# Reading the interface between a nanobody and FAM136A

The target is protein FAM136A from the Brassicaceae, the mustard family. Its binding site is almost entirely helical and mixes hydrophobic side chains with polar and charged ones.

Target sequence: MDETAEEKMVRERIRKKVNEVSSVSQSLLSPIQDHINFTLQKAYFKCAYECFDRTRTHAEISRCAESCSVPITNSQNHFDNEMSVFQERLNRSLVVCQDKFESAKLKKTRNEAVNDLEHCVNQTVDEAVKTLPNLATRMKKALSITD

Starting nanobody (VHH): QVQLVESGGGPVEAGGSLRLSCAASGRTSRFKALAWFRQAPGKEREFLSVLSWRDGSTSIADSVKGRFTMSRDPAKITVYLQMNGLKPEDTAVYYCAAAKLYLRLLAEDEGSYDDWGQGTQVTVSS

Folding the sequences together gives this model.
């Protein structure tokens, strides 16, 4: 109950700034997820379809179909791993901003400390967002996605 | 996407205790915090507690401090809300929520949470 109207507005700006990461990530990474969900999924079904051969036992067909899923599984795991590294790095940087904010509250007014937090978060988010185009390019290359 | 399922709600007498559970599944490596909220009939959703998944640290809302405690089981990817000394005003639907990014200043804002459970009803009779 000791938050001023000004502090509430700064908190909302910080909220919007943090949400920007999700918007930019989705815009840049949706082609990669689409490739996995459509192109690789289609390839999996074609591969699995060819596993059905009258010369194979049921067990052989099952093992064949399982091996067909390897490319899509590996691609999804690679995508997930890259996103996890990005999110962990961003979260660690935000923890630094939070630690600076706690320290600033001991030395400054609450309004000054909150404004410093906003600057730290803005800088952190802007740097993270700048890395997303290169991240998308690296993933497209790793998944052999051509534009 | 993280799937969250709350359980452990139900009727309880005033002064009693309940332990709520929230089990997470799906892409659980993606969240950095889990929180409990509640919503009483006709009221806005109220923040109760948050747990940072990085180090297990918790923060509890002043309104329930001393009565409610949040904890986790990392092996089951589950968080708990231990509720003691329950009062009729604690009657509400209790929600679990997960956030992909954790900043303590924003932890009490329901907009910080990306995934929500369906909720579990707690009803405290006098």
């Amino acid at each position: 109950m000791d938050e001023t109207a000004e502090e509430k507005m700064v908190r909302e700006r910080i909220r919007k700034k943090v949400n920007e990461v999700s918007s930019v990530s989705q815009s840049l990474l949706s082609p990669i997820q689409d490739h996995i969900n459509f192109t690789l999924q289609k390839a999996y079904f074609k591969c699995a379809y060819e596993c059905f051969d009258r010369t194979r036992t049921h067990a052989e067909i099952s093992r064949c179909a399982e091996s067909c899923s390897v490319p899509i599984t590996n691609s999804q795991n690679h995508f997930d791993n890259e996103m996890s590294v990005f999110q962990e790095r961003l979260n660690r940087s935000l923890v630094v901003c939070q630690d600076k904010f706690e320290s600033a509250k001991l030395k400054k007014t609450r309004n000054e400390a909150v404004n410093d937090l906003e600057h730290c978060v803005n800088q952190t988010v802007d740097e993270a967002v700048k890395t997303l185009p290169n991240l998308a390019t690296r993933m497209k290359k790793a998944l052999s996605i051509t534009d | 996407q993280v799937q969250l399922v709350e359980s452990g709600g139900g009727p309880v007498e005033a002064g009693g205790s309940l332990r709520l559970s929230c089990a997470a599944s799906g892409r659980t490596s993606r969240f950095k915090a889990l929180a409990w909220f509640r919503q009483a009939p006709g009221k806005e959703r109220e923040f109760l507690s948050v747990l940072s998944w990085r180090d297990g640290s918790t923060s509890i809302a002043d309104s329930v401090k001393g009565r409610f405690t949040m904890s986790r089981d990392p092996a089951k990817i589950t968080v708990y809300l231990q509720m003691n000394g329950l009062k009729p005003e604690d009657t509400a639907v209790y929600y679990c929520a997960a956030a992909k990014l954790y900043l303590r200043l924003l932890a009490e804002d329901e907009g910080s949470y990306d995934d929500w459970g369906q909720g579990t009803q707690v009803t405290v009779s006098s």

Every structure and outcome here comes from computational prediction, and nothing has been measured. Numbering runs sequentially along each chain and follows no antibody scheme.

At the start, the binder's CDR1 and CDR2 loops supply salt bridges: R27 and R30 to target D80, and K32 and R54 to target E88. Its CDR3 loop lays leucines 101, 103, 105 and 106 against the helices. Each mutant is built on, and compared with, the best design so far, called the baseline.

## 1. Y102R + L105R

Binder Y102 only grazes target N91, while binder L105 rests against target R11 and L117. With arginine at both positions, the mutant ranks far worse and is dropped.

It has no reliable predicted pose, so its contacts cannot be read. A positive charge beside target R11 and the hydrophobic L117 is plausibly unfavorable, but either substitution could be responsible.

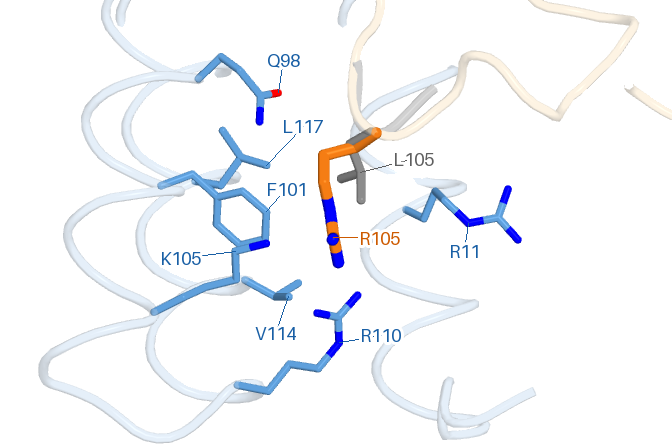
L105R laid onto the earlier design's pose, with the old side chain gray, the new one orange, and target residues including R11, F101 and L117 blue. These views use one predicted model apiece and draw its polar contacts as dashes; the discussion ignores those that don't recur across predictions.

## 2. S112A

S112, in the binder's CDR3, has no consistent contact with the target. Predicted affinity rises with alanine, and this mutant becomes the baseline.

A112 merely brushes target R15. Elsewhere, binder G111 gains a backbone hydrogen bond to target N19, and binder R54 loses its salt bridge to target E88. The benefit may be indirect, with the loop settling differently once the hydroxyl is gone.

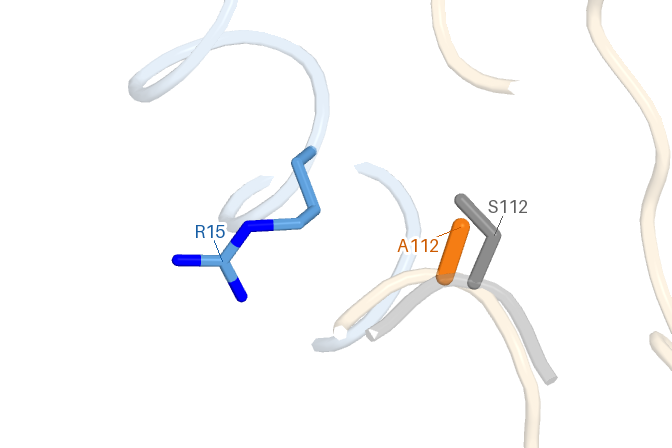
S112A beside target R15.

## 3. R27M

In CDR1, binder R27 lies against target D80 and forms a salt bridge with it. The methionine mutant ranks about the same, so the baseline stands.

M27 keeps the packing without the charge pair, and binder D109 no longer sits near the like-charged target E12. The bridge may be worth little, as is common where water competes for charged groups.

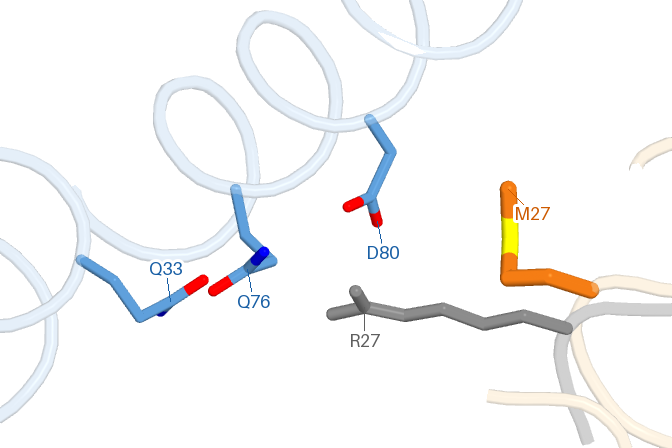
R27M with target Q33, Q76 and D80.

## 4. K32Y + L101F

Binder K32, in CDR1, pairs with target E88 and touches N91. Binder L101, in CDR3, sits among target V18, V21, L90 and L94. The double mutant is expected to be a stronger binder, and both substitutions are carried forward.

Y32 gives up the salt bridge but stays against target N91. The new phenylalanine meets target V18, V21, Q87 and L90. Binder R27 adds a hydrogen bond to target Q33, binder R30 engages target D80 and M83, and binder D109 moves clear of target E12. Larger aromatic side chains may fill the interface better, though the credit cannot be divided between them.

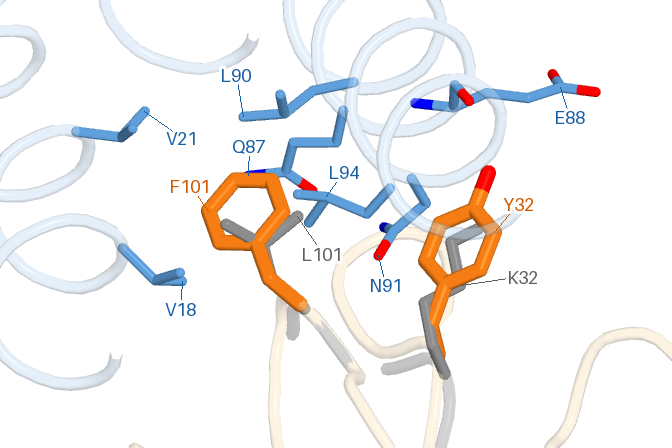
K32Y and L101F among target V18, V21, Q87, E88, L90, N91 and L94.

## 5. L103I

Binder L103, in CDR3, leans on target L94. Swapping it for its isomer leaves predicted affinity essentially unchanged, and leucine stays.

I103 contacts target V121 instead. Binder Y32 gains a hydrogen bond to target E88, and binder L106 gains contact with target R11. One hydrophobic contact seems to stand in for another.

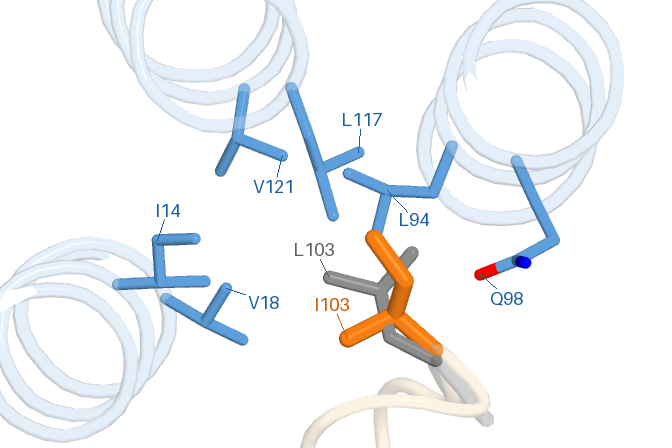
L103I near target L94, Q98, L117 and V121.

## 6. K100T

Binder K100, in CDR3, makes a backbone hydrogen bond to target N91. By the score, the threonine mutant is level with the baseline, and it is not adopted.

The bond survives, as a main-chain interaction often can. T100 also touches target Q87, while binder R30 loses its hold on target D80 and M83. These changes may cancel, or each may be minor.

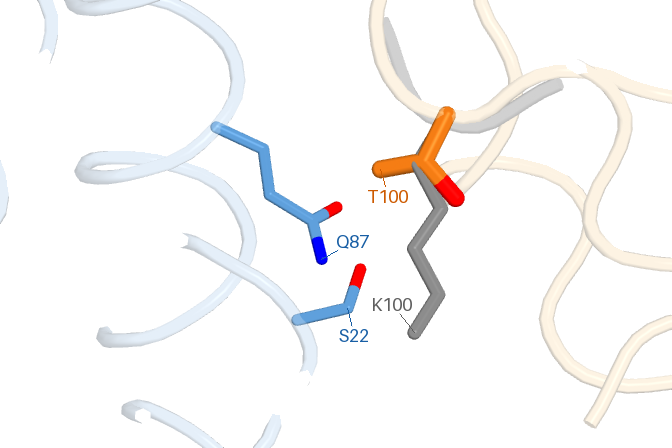
K100T with target S22 and Q87.

## 7. R54S

In this baseline, the binder's CDR2 residue R54 makes only glancing contact with target V95. The mutant is predicted to bind about equally well, and arginine is retained.

S54 has no lasting target contact. The long side chain apparently contributes little here, so there is little to lose by shortening it.

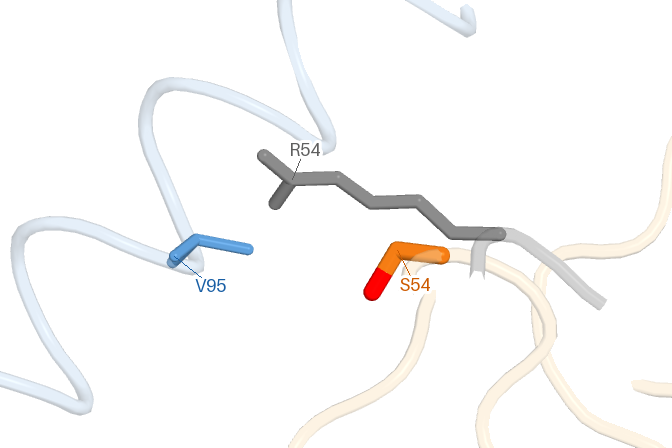
R54S beside target V95.

## 8. D109K

Binder D109, in CDR3, forms salt bridges with target R11 and R15 and also lies against R15. Predicted affinity falls when the charge is reversed, so aspartate stays.

K109 presses against target R11, bringing two positive groups together. The hydrogen bonds from binder R27 to target Q33 and from binder G111 to target N19 also disappear. Trading attraction for repulsion is the likely cause.

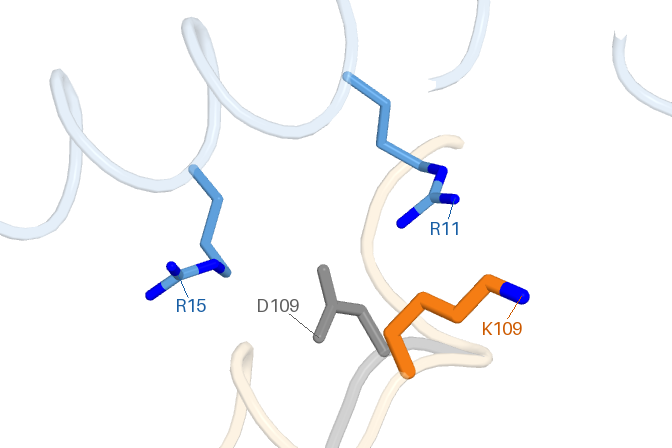
D109K with target R11 and R15.

## 9. F101H

The ring of binder F101 nestles among target V18, V21, Q87 and L90. The histidine mutant is inferior by the score and is set aside.

H101 contacts target V18, L90 and L94 and hydrogen bonds to N91. Its smaller, polar ring may pay a price for shedding water among these hydrophobic residues, one that the new bond does not recover.

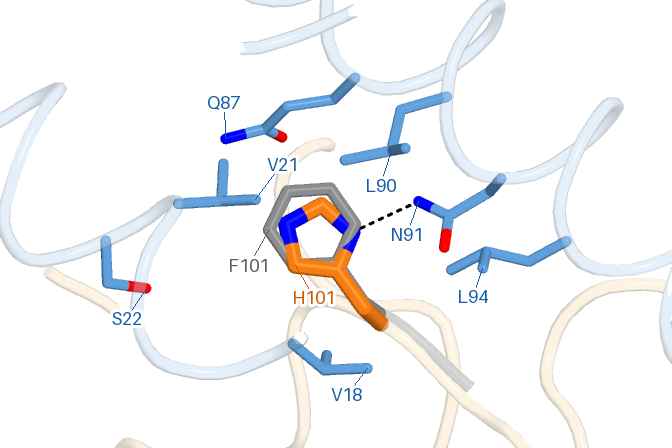
F101H amid target V18, V21, Q87, L90, N91 and L94.

## 10. L105Y

Binder L105 lies against target R11 and L117. With tyrosine here the design is predicted to bind better, and it becomes the baseline.

Y105 keeps both contacts, reaches target I14, V114 and the target's own F101, and makes a backbone hydrogen bond to target Q98. Binder L103 also picks up target Q98, while binder F101 loses target V18. The broad ring probably fills a largely hydrophobic space that leucine only partly occupies.

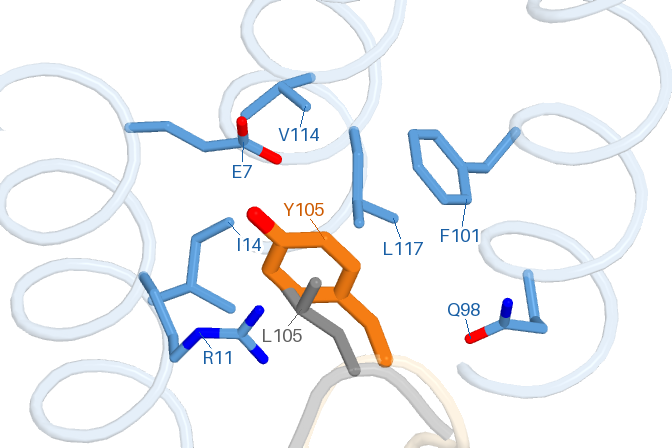
L105Y surrounded by target R11, I14, Q98, F101, V114 and L117.

## 11. R54S + Y105N

Binder R54 skims target V95, whereas binder Y105 touches target R11, I14, F101, V114 and L117 and bonds through its backbone to Q98. This mutant is expected to be a weaker binder, and neither substitution is kept.

S54 makes no stable contact, and N105 retains only target F101 and L117. Binder F101 regains target V18, but binder R30 loses its bridge to target D80. Since R54S alone is neutral on an earlier baseline, the likelier cause is replacing the tyrosine ring with a small polar amide.

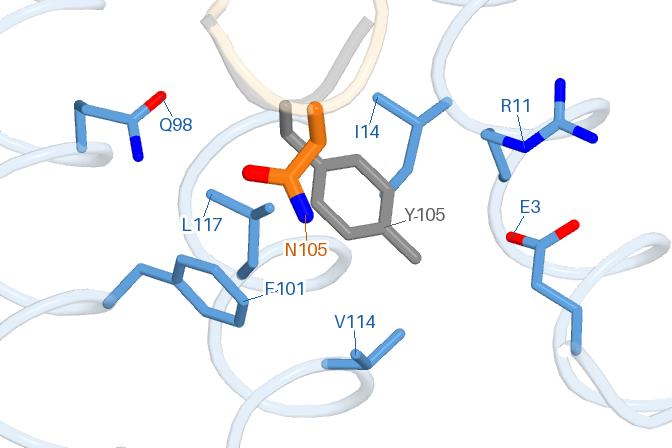
Y105N with target R11, I14, Q98, F101, V114 and L117.

## 12. D114N

Binder D114, late in CDR3, is in marginal contact with target S22. Removing its charge gives a mutant that ranks no better or worse, so the baseline holds.

N114 lightly brushes target N19 and S22. The position appears too peripheral for this charge to matter much.

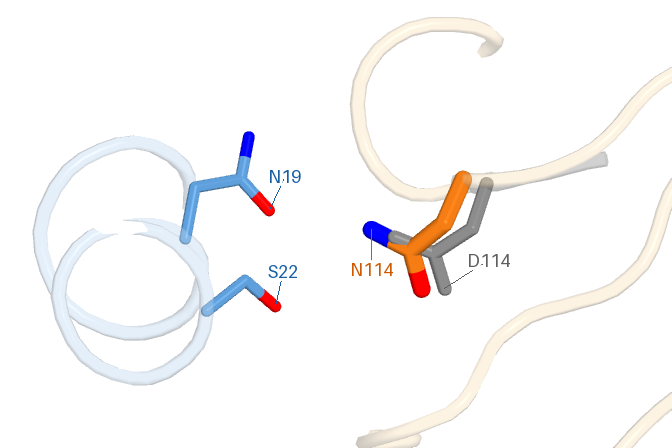
D114N next to target N19 and S22.

## 13. F101K

Binder F101 now sits against target V21, Q87 and L90. Predicted affinity holds roughly steady with lysine, and phenylalanine remains in place.

K101 lies along target V18 and N19 and hydrogen bonds to N19. Its flexible carbon chain may supply packing while the charged tip finds a polar partner. Histidine's short, rigid ring has less freedom to do this, which could explain why the two substitutions fare differently.

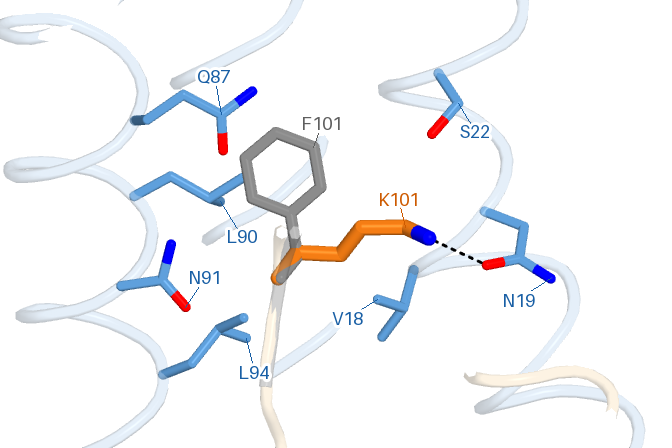
F101K among target V18, N19, Q87 and L90.

## 14. K100N

Binder K100 still holds target N91 through a backbone hydrogen bond. The asparagine mutant is expected to bind with similar strength and is not carried forward.

N100 preserves the bond, and binder R54 settles against target V95. As with threonine, the result suggests that this position works through its main chain.

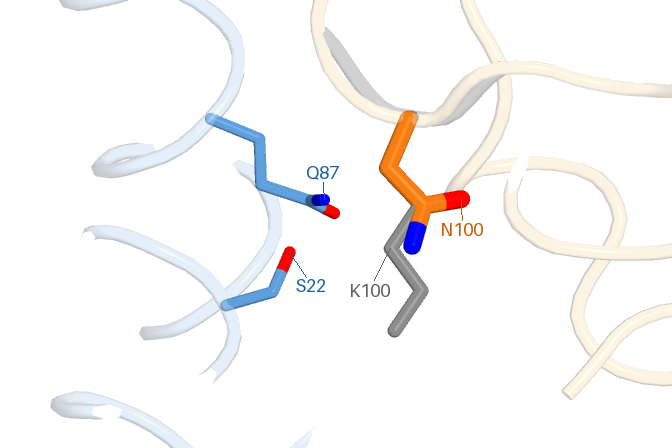
K100N near target S22 and Q87.

## 15. R30L

In CDR1, binder R30 forms a salt bridge with target D80 and rests on M83. Leucine is neither superior nor inferior by the score, so arginine stays.

L30 only grazes target M83 and Q87, while binder R27 gains packing against target F79. That gain may compensate, or this bridge may simply add little.

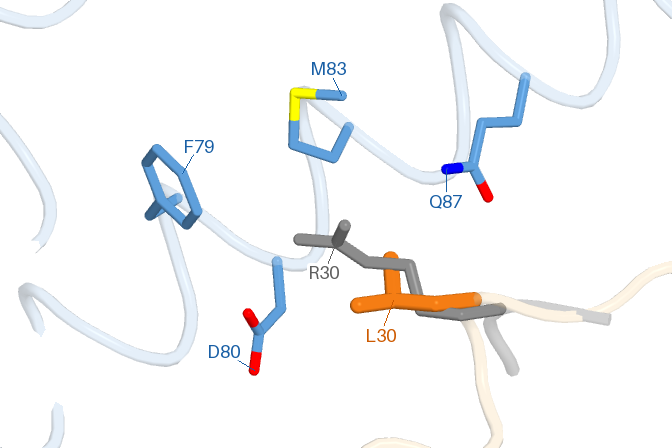
R30L with target F79, D80, M83 and Q87.

## 16. L106E

Binder L106, in CDR3, is tucked against target R11, I14 and R15. The glutamate mutant is predicted to bind worse and is discarded.

E106 touches target R15 and hydrogen bonds to its backbone, but loses R11 and I14. Binder F101 regains target V18. Despite the two neighboring arginines, the glutamate forms no salt bridge. This spot probably rewards nonpolar packing against the isoleucine and the arginines' carbon stems.

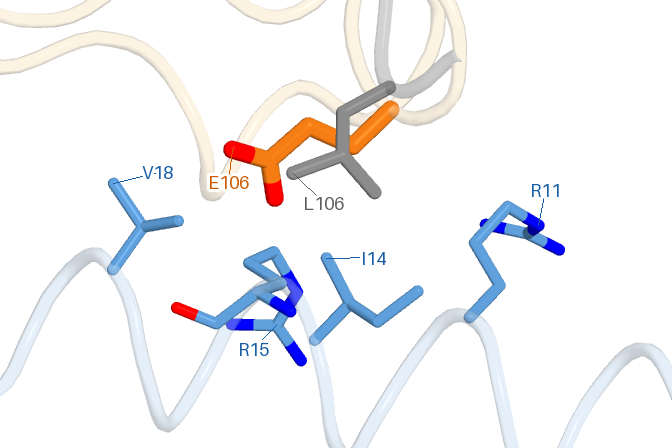
L106E against target R11, I14, R15 and V18.

## The final design

The best design overall is mutant 10, which carries K32Y + L101F + L105Y + S112A. It ranks far better than the starting nanobody, and its interface is predicted with confidence.

Final sequence: QVQLVESGGGPVEAGGSLRLSCAASGRTSRFYALAWFRQAPGKEREFLSVLSWRDGSTSIADSVKGRFTMSRDPAKITVYLQMNGLKPEDTAVYYCAAAKFYLRYLAEDEGAYDDWGQGTQVTVSS

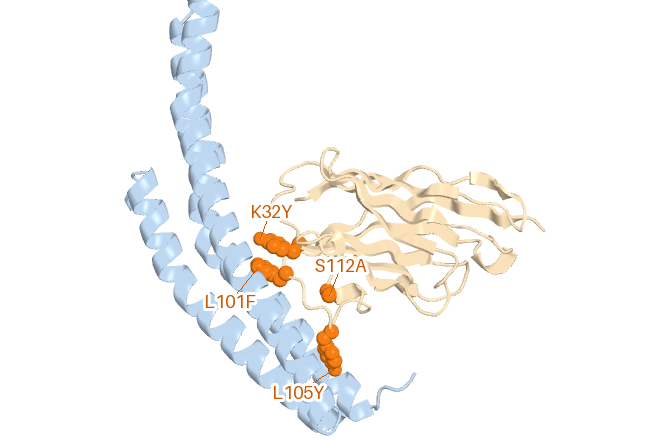
The whole final complex, with the target pale blue, the binder pale orange, and side chains that differ from the start as orange spheres.

## What this target wants from a binder

The predictions favor an interface carried mainly by CDR3. Binder position 105 does best with a large aromatic side chain spanning target R11, I14, F101, V114 and L117. Beside it, position 106 prefers hydrophobic leucine to glutamate, while position 109 prefers aspartate to lysine. The same target arginines, R11 and R15, thus appear to offer a packing surface to one binder residue and a charge partner to another.

At binder position 101, the favored design places phenylalanine against target V21, Q87 and L90, although lysine does about as well through different contacts. Its gain comes jointly with tyrosine at binder position 32. Alanine is preferred to serine at binder position 112, probably for an indirect reason.

The modelled loop is also held by backbone hydrogen bonds, from binder K100 and Y102 to target N91, from binder R104 and Y105 to target Q98, and from binder G111 to target N19. Binder positions 27, 30, 54, 100, 103 and 114 each tolerate the single substitutions tried.

The binder substitutions that the predictions disfavor are histidine at 101, glutamate at 106, lysine at 109 and, probably, a small polar residue at 105. The clearest combination to avoid is arginine at both 102 and 105.